Designing a Minibinder for a Glutathione-Dependent Peroxiredoxin

A protein surface that mixes nonpolar and charged groups poses a double problem: a binder must cover the hydrocarbon while leaving the neighboring charges either paired or in water. The site studied here, on a glutathione-dependent peroxiredoxin from Alphaproteobacteria, was of this kind. Two helical stretches and a C-terminal loop presented alanine, valine, leucine and phenylalanine side chains among acidic and basic ones.

Target sequence: MINRTIPDVTLKTRVRDEAVGGPNPFRWQDLSVRAEFAGKKVVVFSLPGAFTPTCSNEQCPNFERLYDVFKAAGVDEVYCVSVNDAFVMYQWGKSLGLEKVKLLPDGSGDFTRRMGMLINKDHLGFGMRSWRYAMIVDDNTITHWFEEPGINDTGADSDPYGETMPEKLLAALTGEFTEAA

Starting sequence of the 93-residue minibinder: SSAAARRLRKELRELERLAEGLPAEPKVILQLAIKIIRIGGNKNVNRAIEALEHYEKYPGDVDEAAAKLVAFFLRELRKERRAWEARGDDPDA

The two are predicted to dock like this:
């Protein structure tokens, strides 16, 4: 994964637009992932799904809590990618009270498939979902890659969470400060 | 002064030692802050303050000696920030 370029993928997102009016003032908007990441150093983490226990109780809240520490480490933005549509991602972000982490809805799974992380979770009734991974990306180039061990399509998964904890990424970012002043 | 610089380096080594015994989250926050402080520069003063302020918000138990050193470094960094703000320096340069 290291030194690979982010795939050229467009996500279907929904954005607030007061001109729409009414109780749901939102419209569809195409989001180019490469354009979103252009000129930025970003953290991206991916997970099996919105509203699921580990994702909701640990992974996403942990990145949200540590957002300002990532900023101090030179990160411009932190993104969560999940194989969920924009409606699900919006409600999930609202339920978590997210203010800083940005949610990227990969409802078609196209981004996750091109990352090589799209797996079958039919054993849980989820369909195709993301394996748990994280990365540091500098102007669309992957500089660090983190994934949970034992990726498979066989349903033999314990939903591991350890190697993709934000502390692992912060440790890597700390290593980038090896030059003495 | 060179005596002040030696004192700060000594206190940084002590904070680094104390960080080794902390839970993973506060440990990595302090390790990052220490590296930022060692690099120095006006931009890194703000980054170090952000990291140490976040450390102070950590809800779990942390070592009391580490907490005292963090408070000390926050005072020194804020003093440094006031000094370069008074000169009109750009913190993001």
């Amino acid at each position: 994964m290291i030194n690979r370029t982010i795939p050229d993928v467009t996500l279907k997102t929904r954005v607030r637009d007061e001109a729409v009016g009414g109780p749901n003032p939102f419209r569809w908007q195409d989001l180019s992932v490469r354009a979103e990441f252009a000129g930025k150093k970003v953290v991206v983490f991916s997970l099996p799904g919105a509203f699921t226990p580990t994702c909701s109780n640990e992974q996403c809240p942990n990145f949200e809590r540590l957002y300002d520490v990532f900023k101090a480490a030179g990160v411009d933005e932190v993104y969560c990618v999940s194989v969920n549509d924009a409606f699900v991602m919006y409600q999930w972000g609202k339920s978590l009270g997210l203010e800083k982490v940005k949610l990227l809805p990969d409802g078609s799974g196209d981004f996750t498939r091109r990352m090589g992380m799209l797996i079958n979770k039919d054993h849980l009734g989820f369909g195709m979902r993301s394996w748990r991974y994280a990365m540091i990306v500098d102007d669309n180039t992957i500089t660090h890659w983190f994934e949970e061990p034992g990726i498979n399509d066989t349903g033999a998964d314990s939903d591991p969470y350890g190697e993709t904890m934000p502390e692992k990424l912060l440790a890597a970012l700390t290593g980038e400060f090896t030059e003495a002043a | 002064s060179s005596a002040a610089a030696r004192r700060l380096r000594k206190e940084l080594r002590e904070l680094e030692r104390l960080a080794e015994g902390l839970p993973a989250e506060p440990k990595v926050i302090l390790q990052l802050a220490i590296k930022i402080i060692r690099i120095g520069g006006n931009k890194n003063v703000n980054r170090a303050i952000e990291a140490l302020e976040h450390y102070e918000k950590y809800p779990g138990d942390v070592d009391e000696a580490a907490a005292k050193l963090v408070a000390f470094f926050l005072r020194e960094l804020r003093k440094e920030r006031r000094a370069w703000e008074a000169r009109g320096d750009d913190p993001d340069a």

All structures and binding effects described here were predicted by computation, and none was measured in a laboratory.

The starting binder met the target with its third and fourth helices. Helix 3 ran from target Arg65 and Glu167 toward target Phe177, while helix 4 lay along the target stretch from Arg65 to Ala72. Each variant was made from, and compared with, the best design at that point, called the parent sequence.

1. E25K+K35L+E50Q was predicted to bind far more weakly, and no reliable complex emerged. In the parent sequence, binder Glu25 formed a salt bridge with target Arg65, binder Lys35 lay against target Thr174 and Phe177, and binder Glu50 sat near the like charge of target Asp68. Reversing the charge at position 25 probably turned an attraction to the arginine into repulsion, although the three effects could not be separated.

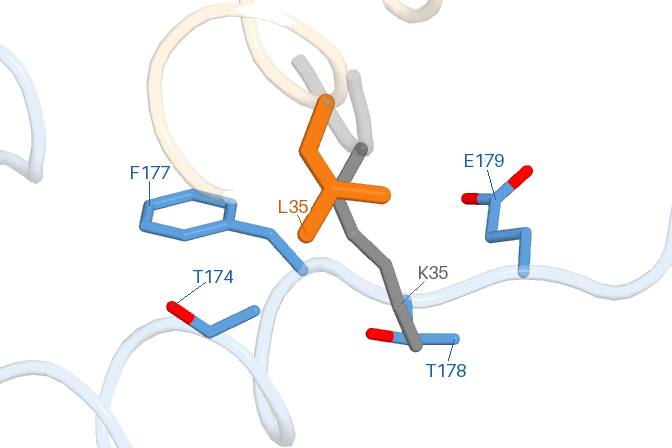
The K35L edit near target Thr174, Phe177 and Glu179, with the old side chain in gray, the new one in orange and target residues in blue. Here and below, any dashes link polar atoms that lie close in one sampled model; the text follows the consensus of the predictions, so the two can differ.

2. With V28F+G40I+A51L, predicted affinity decreased sharply. Binder Val28, on helix 3, had fitted against target Glu167, Leu170 and Ala171, while the binder's loop Gly40 and helix 4 Ala51 only grazed target Ala181 and Ala72, respectively. Every edit added bulk, so crowding may explain why the variant could not be placed with confidence.

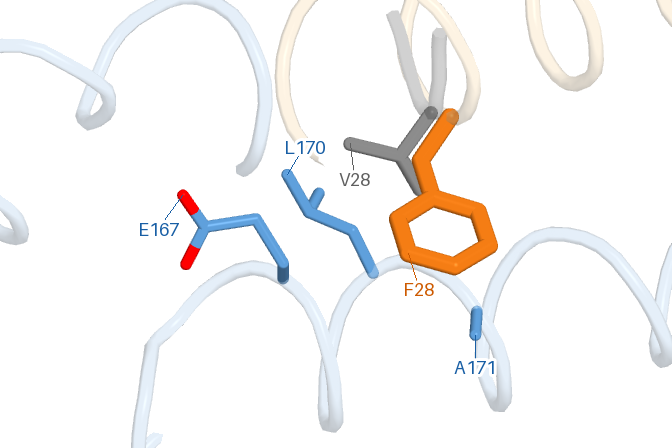
The V28F edit beside target Glu167, Leu170 and Ala171.

3. A24F left predicted binding essentially unchanged. On binder helix 3, alanine had scarcely reached target Glu167, whereas phenylalanine covered target Glu167, Lys168 and Ala171. However, binder Val28 lost contact with target Glu167, and binder His54 with target Arg65 and Leu66. The gains and losses apparently cancelled, and the edit was not kept.

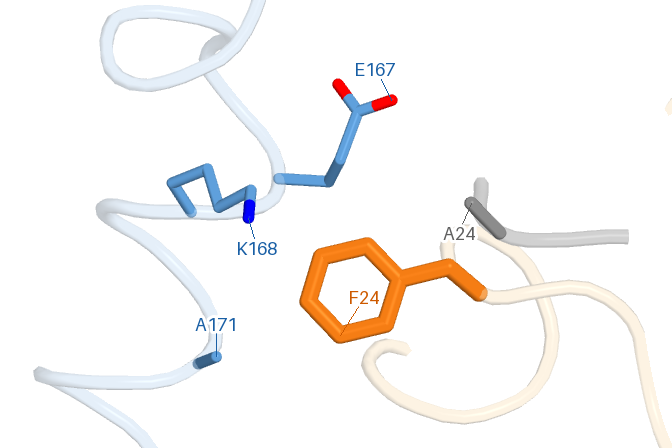
The A24F edit with target Glu167, Lys168 and Ala171.

4. The predicted effect of L32P+R47I was strongly negative, with no dependable binding geometry. Binder Leu32 had nestled among target Ala73, Thr174 and Phe177, and binder Arg47 had rested on target Ala72. Proline lacks the amide hydrogen needed for helical hydrogen bonding and may have distorted helix 3, though the loss of arginine could also have contributed.

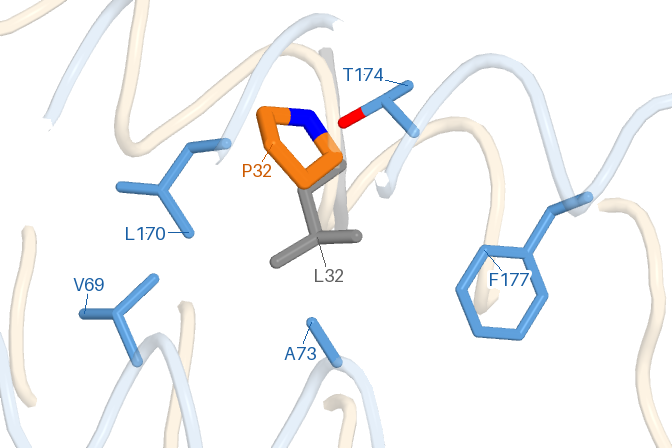
The L32P edit, overlaid on the parent complex, with target Ala73, Thr174 and Phe177.

5. I29Y+I39V+R47I was computed to be highly unfavorable. Binder Ile29 had lightly touched target Leu66 and Val69, while binder Ile39 and Arg47 had met target Phe177 and Ala72, respectively. Tyrosine may have been too large, valine too short or the branched isoleucine a poor substitute for flexible arginine. Without a credible model of the complex, the cause remained open.

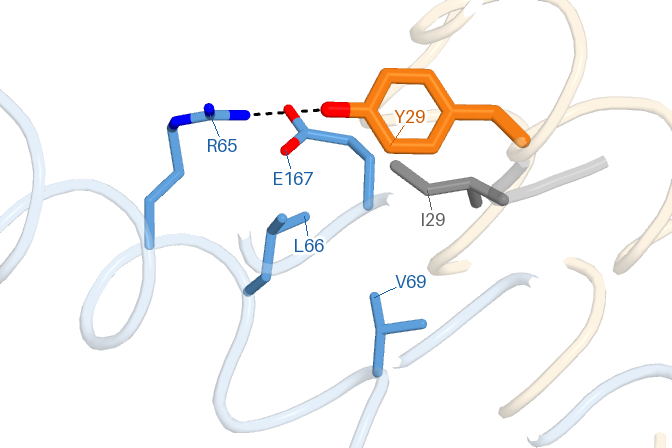
The I29Y edit near target Arg65, Leu66 and Val69.

6. H54Y reduced predicted binding. On binder helix 4, histidine had contacted target Arg65, Leu66 and Val69, but tyrosine retained only Val69. Because this edit stood alone, it suggested that the compact imidazole fitted this part of the target better than the longer phenol.

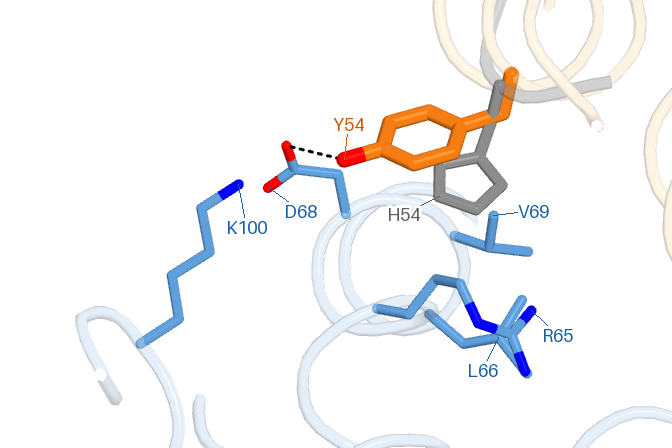
The H54Y edit with target Arg65, Leu66, Asp68 and Val69.

7. For I39F+G40W+E50H, predicted affinity decreased greatly, and the binder's position became uncertain. Previously, binder Ile39 had leaned on target Phe177, binder Gly40 had skimmed target Ala181, and binder Glu50 had faced target Asp68. Adjacent aromatic rings at the end of helix 3 may have crowded the target's C-terminal loop, outweighing any benefit of removing the negative charge.

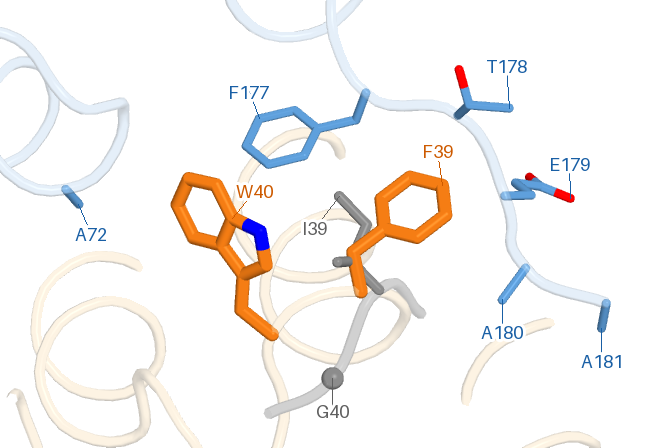
The I39F and G40W edits beside target Ala72 and the stretch from Phe177 to Ala181.

8. E25G+Q31M had a large negative predicted effect. Binder Glu25 had paired with target Arg65 and touched target Leu66 and Glu167, whereas binder Gln31 had made only marginal contact with target Thr174. No trustworthy complex was obtained. Glycine cannot form a salt bridge and tends to destabilize helices, making it the likelier, though unproven, cause.

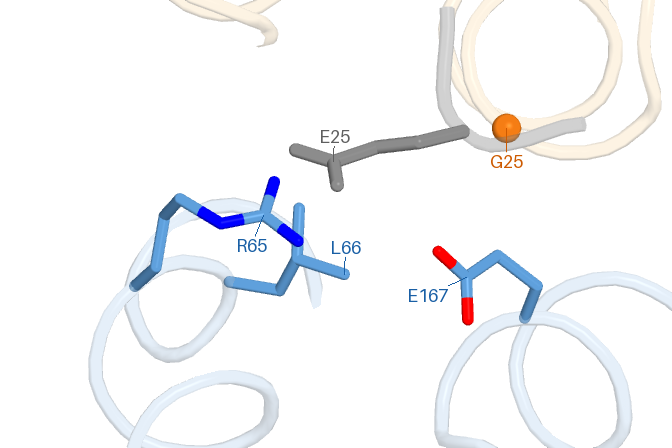
The E25G edit near target Arg65, Leu66 and Glu167.

9. Predicted binding was greatly reduced by L32S+R47Y+A51S, and no well-defined interface remained. A small polar serine replaced binder Leu32, which had covered target Ala73, Thr174 and Phe177, while both helix 4 edits altered side chains next to target Ala72. Loss of nonpolar burial was a plausible explanation, possibly compounded by the rigid tyrosine ring.

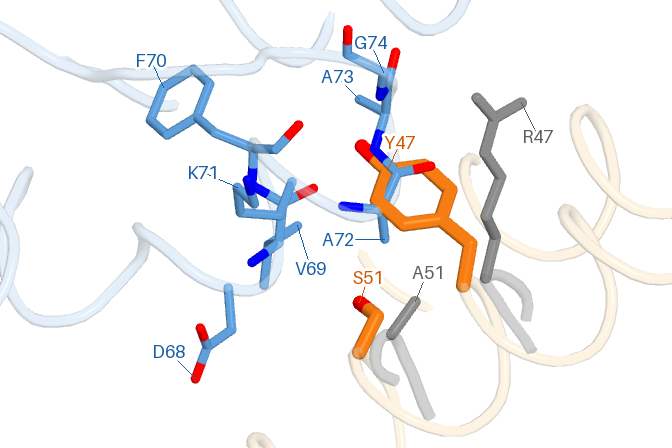
The R47Y and A51S edits, overlaid on the parent complex, with the target stretch from Asp68 to Gly74.

10. The L32W+H54I variant was predicted to bind much more weakly. Tryptophan may have overfilled the space that binder Leu32 occupied beside target Ala73 and Phe177, and isoleucine may have failed to reproduce the fit of binder His54 against target Arg65, Leu66 and Val69. The new contacts could not be assigned reliably. The starting design was still the parent sequence.

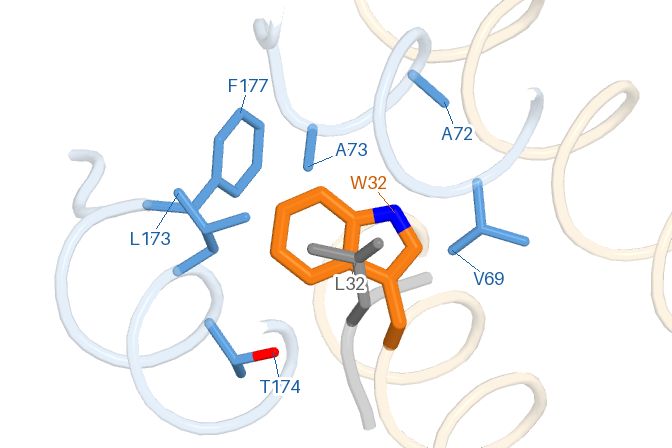
The L32W edit among target Val69, Ala73, Thr174 and Phe177.

11. With E50V, predicted affinity increased greatly. The glutamate on binder helix 4 had placed its negative charge close to target Asp68, whereas valine made close contact with both Asp68 and Ala72 of the target. The edit probably relieved repulsion while adding a compact nonpolar surface. Variants 1 and 7 had also removed this charge, but their accompanying edits could have masked any benefit. This variant became the parent sequence.

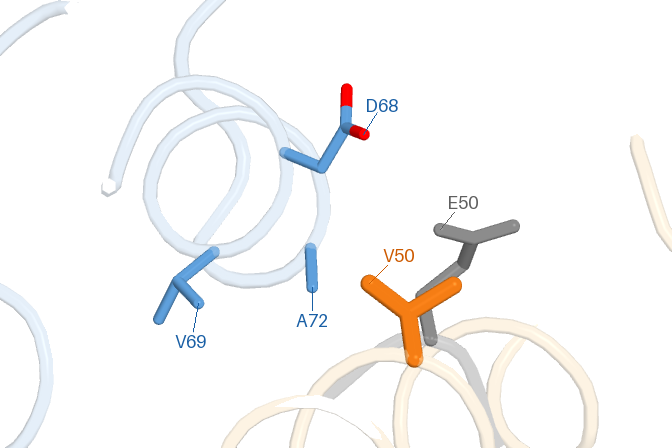
The E50V edit with target Asp68, Val69 and Ala72.

12. A4L+L8H+I36L was computed to be favorable. Binder positions 4, in helix 1, and 8, in a loop, had no persistent target contact before or after, and binder Leu36 met target Phe177 as isoleucine had. Relative to variant 11, binder Arg38 gained a salt bridge with target Glu179, and binder Leu32 exchanged contact with target Thr174 for Phe177. Binder Lys35 lost a hydrogen bond to the backbone of target Gly175, and binder Ile39 lost contact with target Ala180. Helix 3 may have settled differently against the target loop, but no single edit could be credited. All three were carried forward.

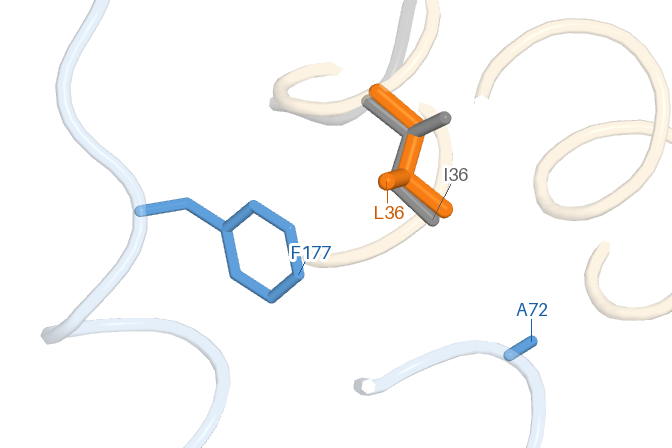
The I36L edit near target Ala72 and Phe177.

13. K35L alone had a strongly negative predicted effect, leaving no convincing bound arrangement. In the parent sequence, binder Lys35 lay against target Thr174 and Phe177 and formed hydrogen bonds to their backbone. Leucine offers hydrocarbon but no side-chain donor, so the ammonium group appeared to be important for holding this target segment. The same edit may have contributed to the outcome of variant 1. Lysine was retained.

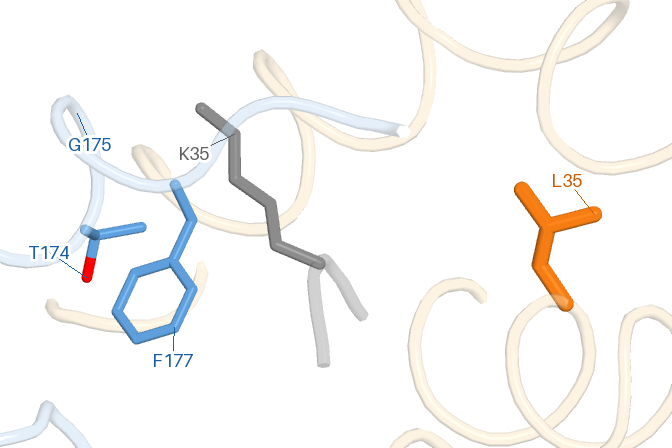
The K35L edit, overlaid on the parent complex, with target Thr174, Gly175 and Phe177.

14. Predicted binding was improved by A24G+P59H. Binder Ala24 had by now come to rest against target Glu167, which glycine hardly reached, and the new His59 on binder helix 4 only brushed target Arg65. These contacts did little to explain the gain. Nearby, however, binder His54 regained contact with target Arg65 and Leu66, and binder Tyr58 also met that arginine. Replacing proline may have let helix 4 sit more closely, although neither edit was tested alone. Both entered the parent sequence.

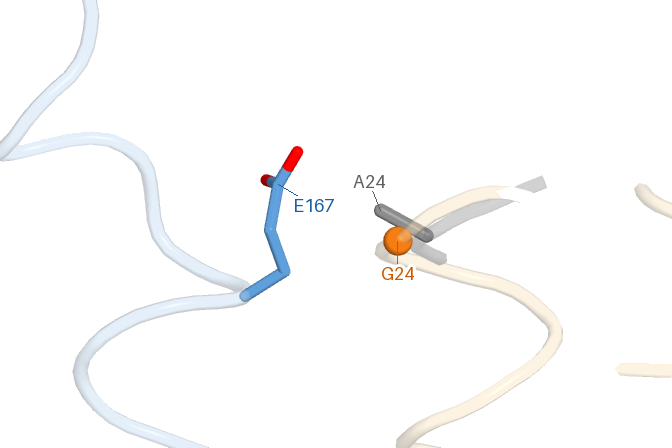
The A24G edit beside target Glu167.

15. The predicted effect of I29L was roughly neutral. On binder helix 3, isoleucine had made glancing contact with target Leu66 and Val69. Leucine engaged that valine more fully, and binder Val50 also reached it. The added contacts brought no evident advantage, and the parent sequence was kept.

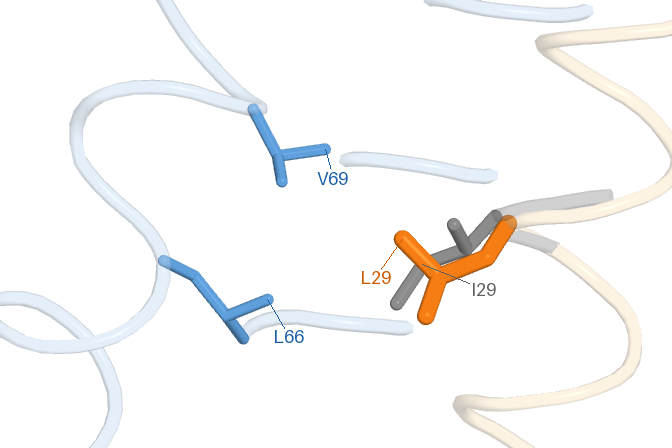
The I29L edit with target Leu66 and Val69.

The best design overall was variant 14, which carried A4L+L8H+A24G+I36L+E50V+P59H relative to the start. It had a confidently modelled interface and was predicted to bind far more tightly than the starting design.

Final sequence: SSALARRHRKELRELERLAEGLPGEPKVILQLAIKLIRIGGNKNVNRAIVALEHYEKYHGDVDEAAAKLVAFFLRELRKERRAWEARGDDPDA

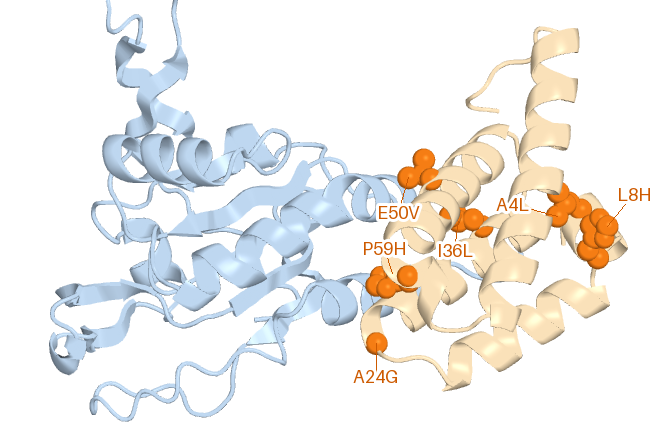
The final complex, with the target in pale blue, the binder in pale orange and the side chains that differ from the start as orange spheres.

The predictions favored a row of medium-sized aliphatic side chains on binder helix 3, supported by polar anchors. Binder Val28 covered target Leu170 and Ala171, while binder Leu32, Leu36 and Ile39 gathered around target Phe177. Salt bridges flanked this row, from binder Glu25 to target Arg65 and from binder Arg38 to target Glu179. On helix 4, binder Arg47 and Tyr58 added contacts with target Ala72 and Arg65, respectively. Single edits gave the clearest preferences: lysine at binder position 35 to donate hydrogen bonds to the target backbone, a compact uncharged valine at 50 beside target Asp68, and histidine over tyrosine at 54, where it formed a hydrogen bond with target Arg65 in the final model.

The predictions disfavored an acid facing target Asp68 and a purely nonpolar replacement for binder Lys35. With less certainty, because the edits came in groups, they also argued against removing binder Glu25, replacing Leu32 with proline, serine or tryptophan, and adding bulk at binder positions 28 and 40. Extra contact alone, as with phenylalanine at 24 or leucine at 29, was not enough to improve predicted binding.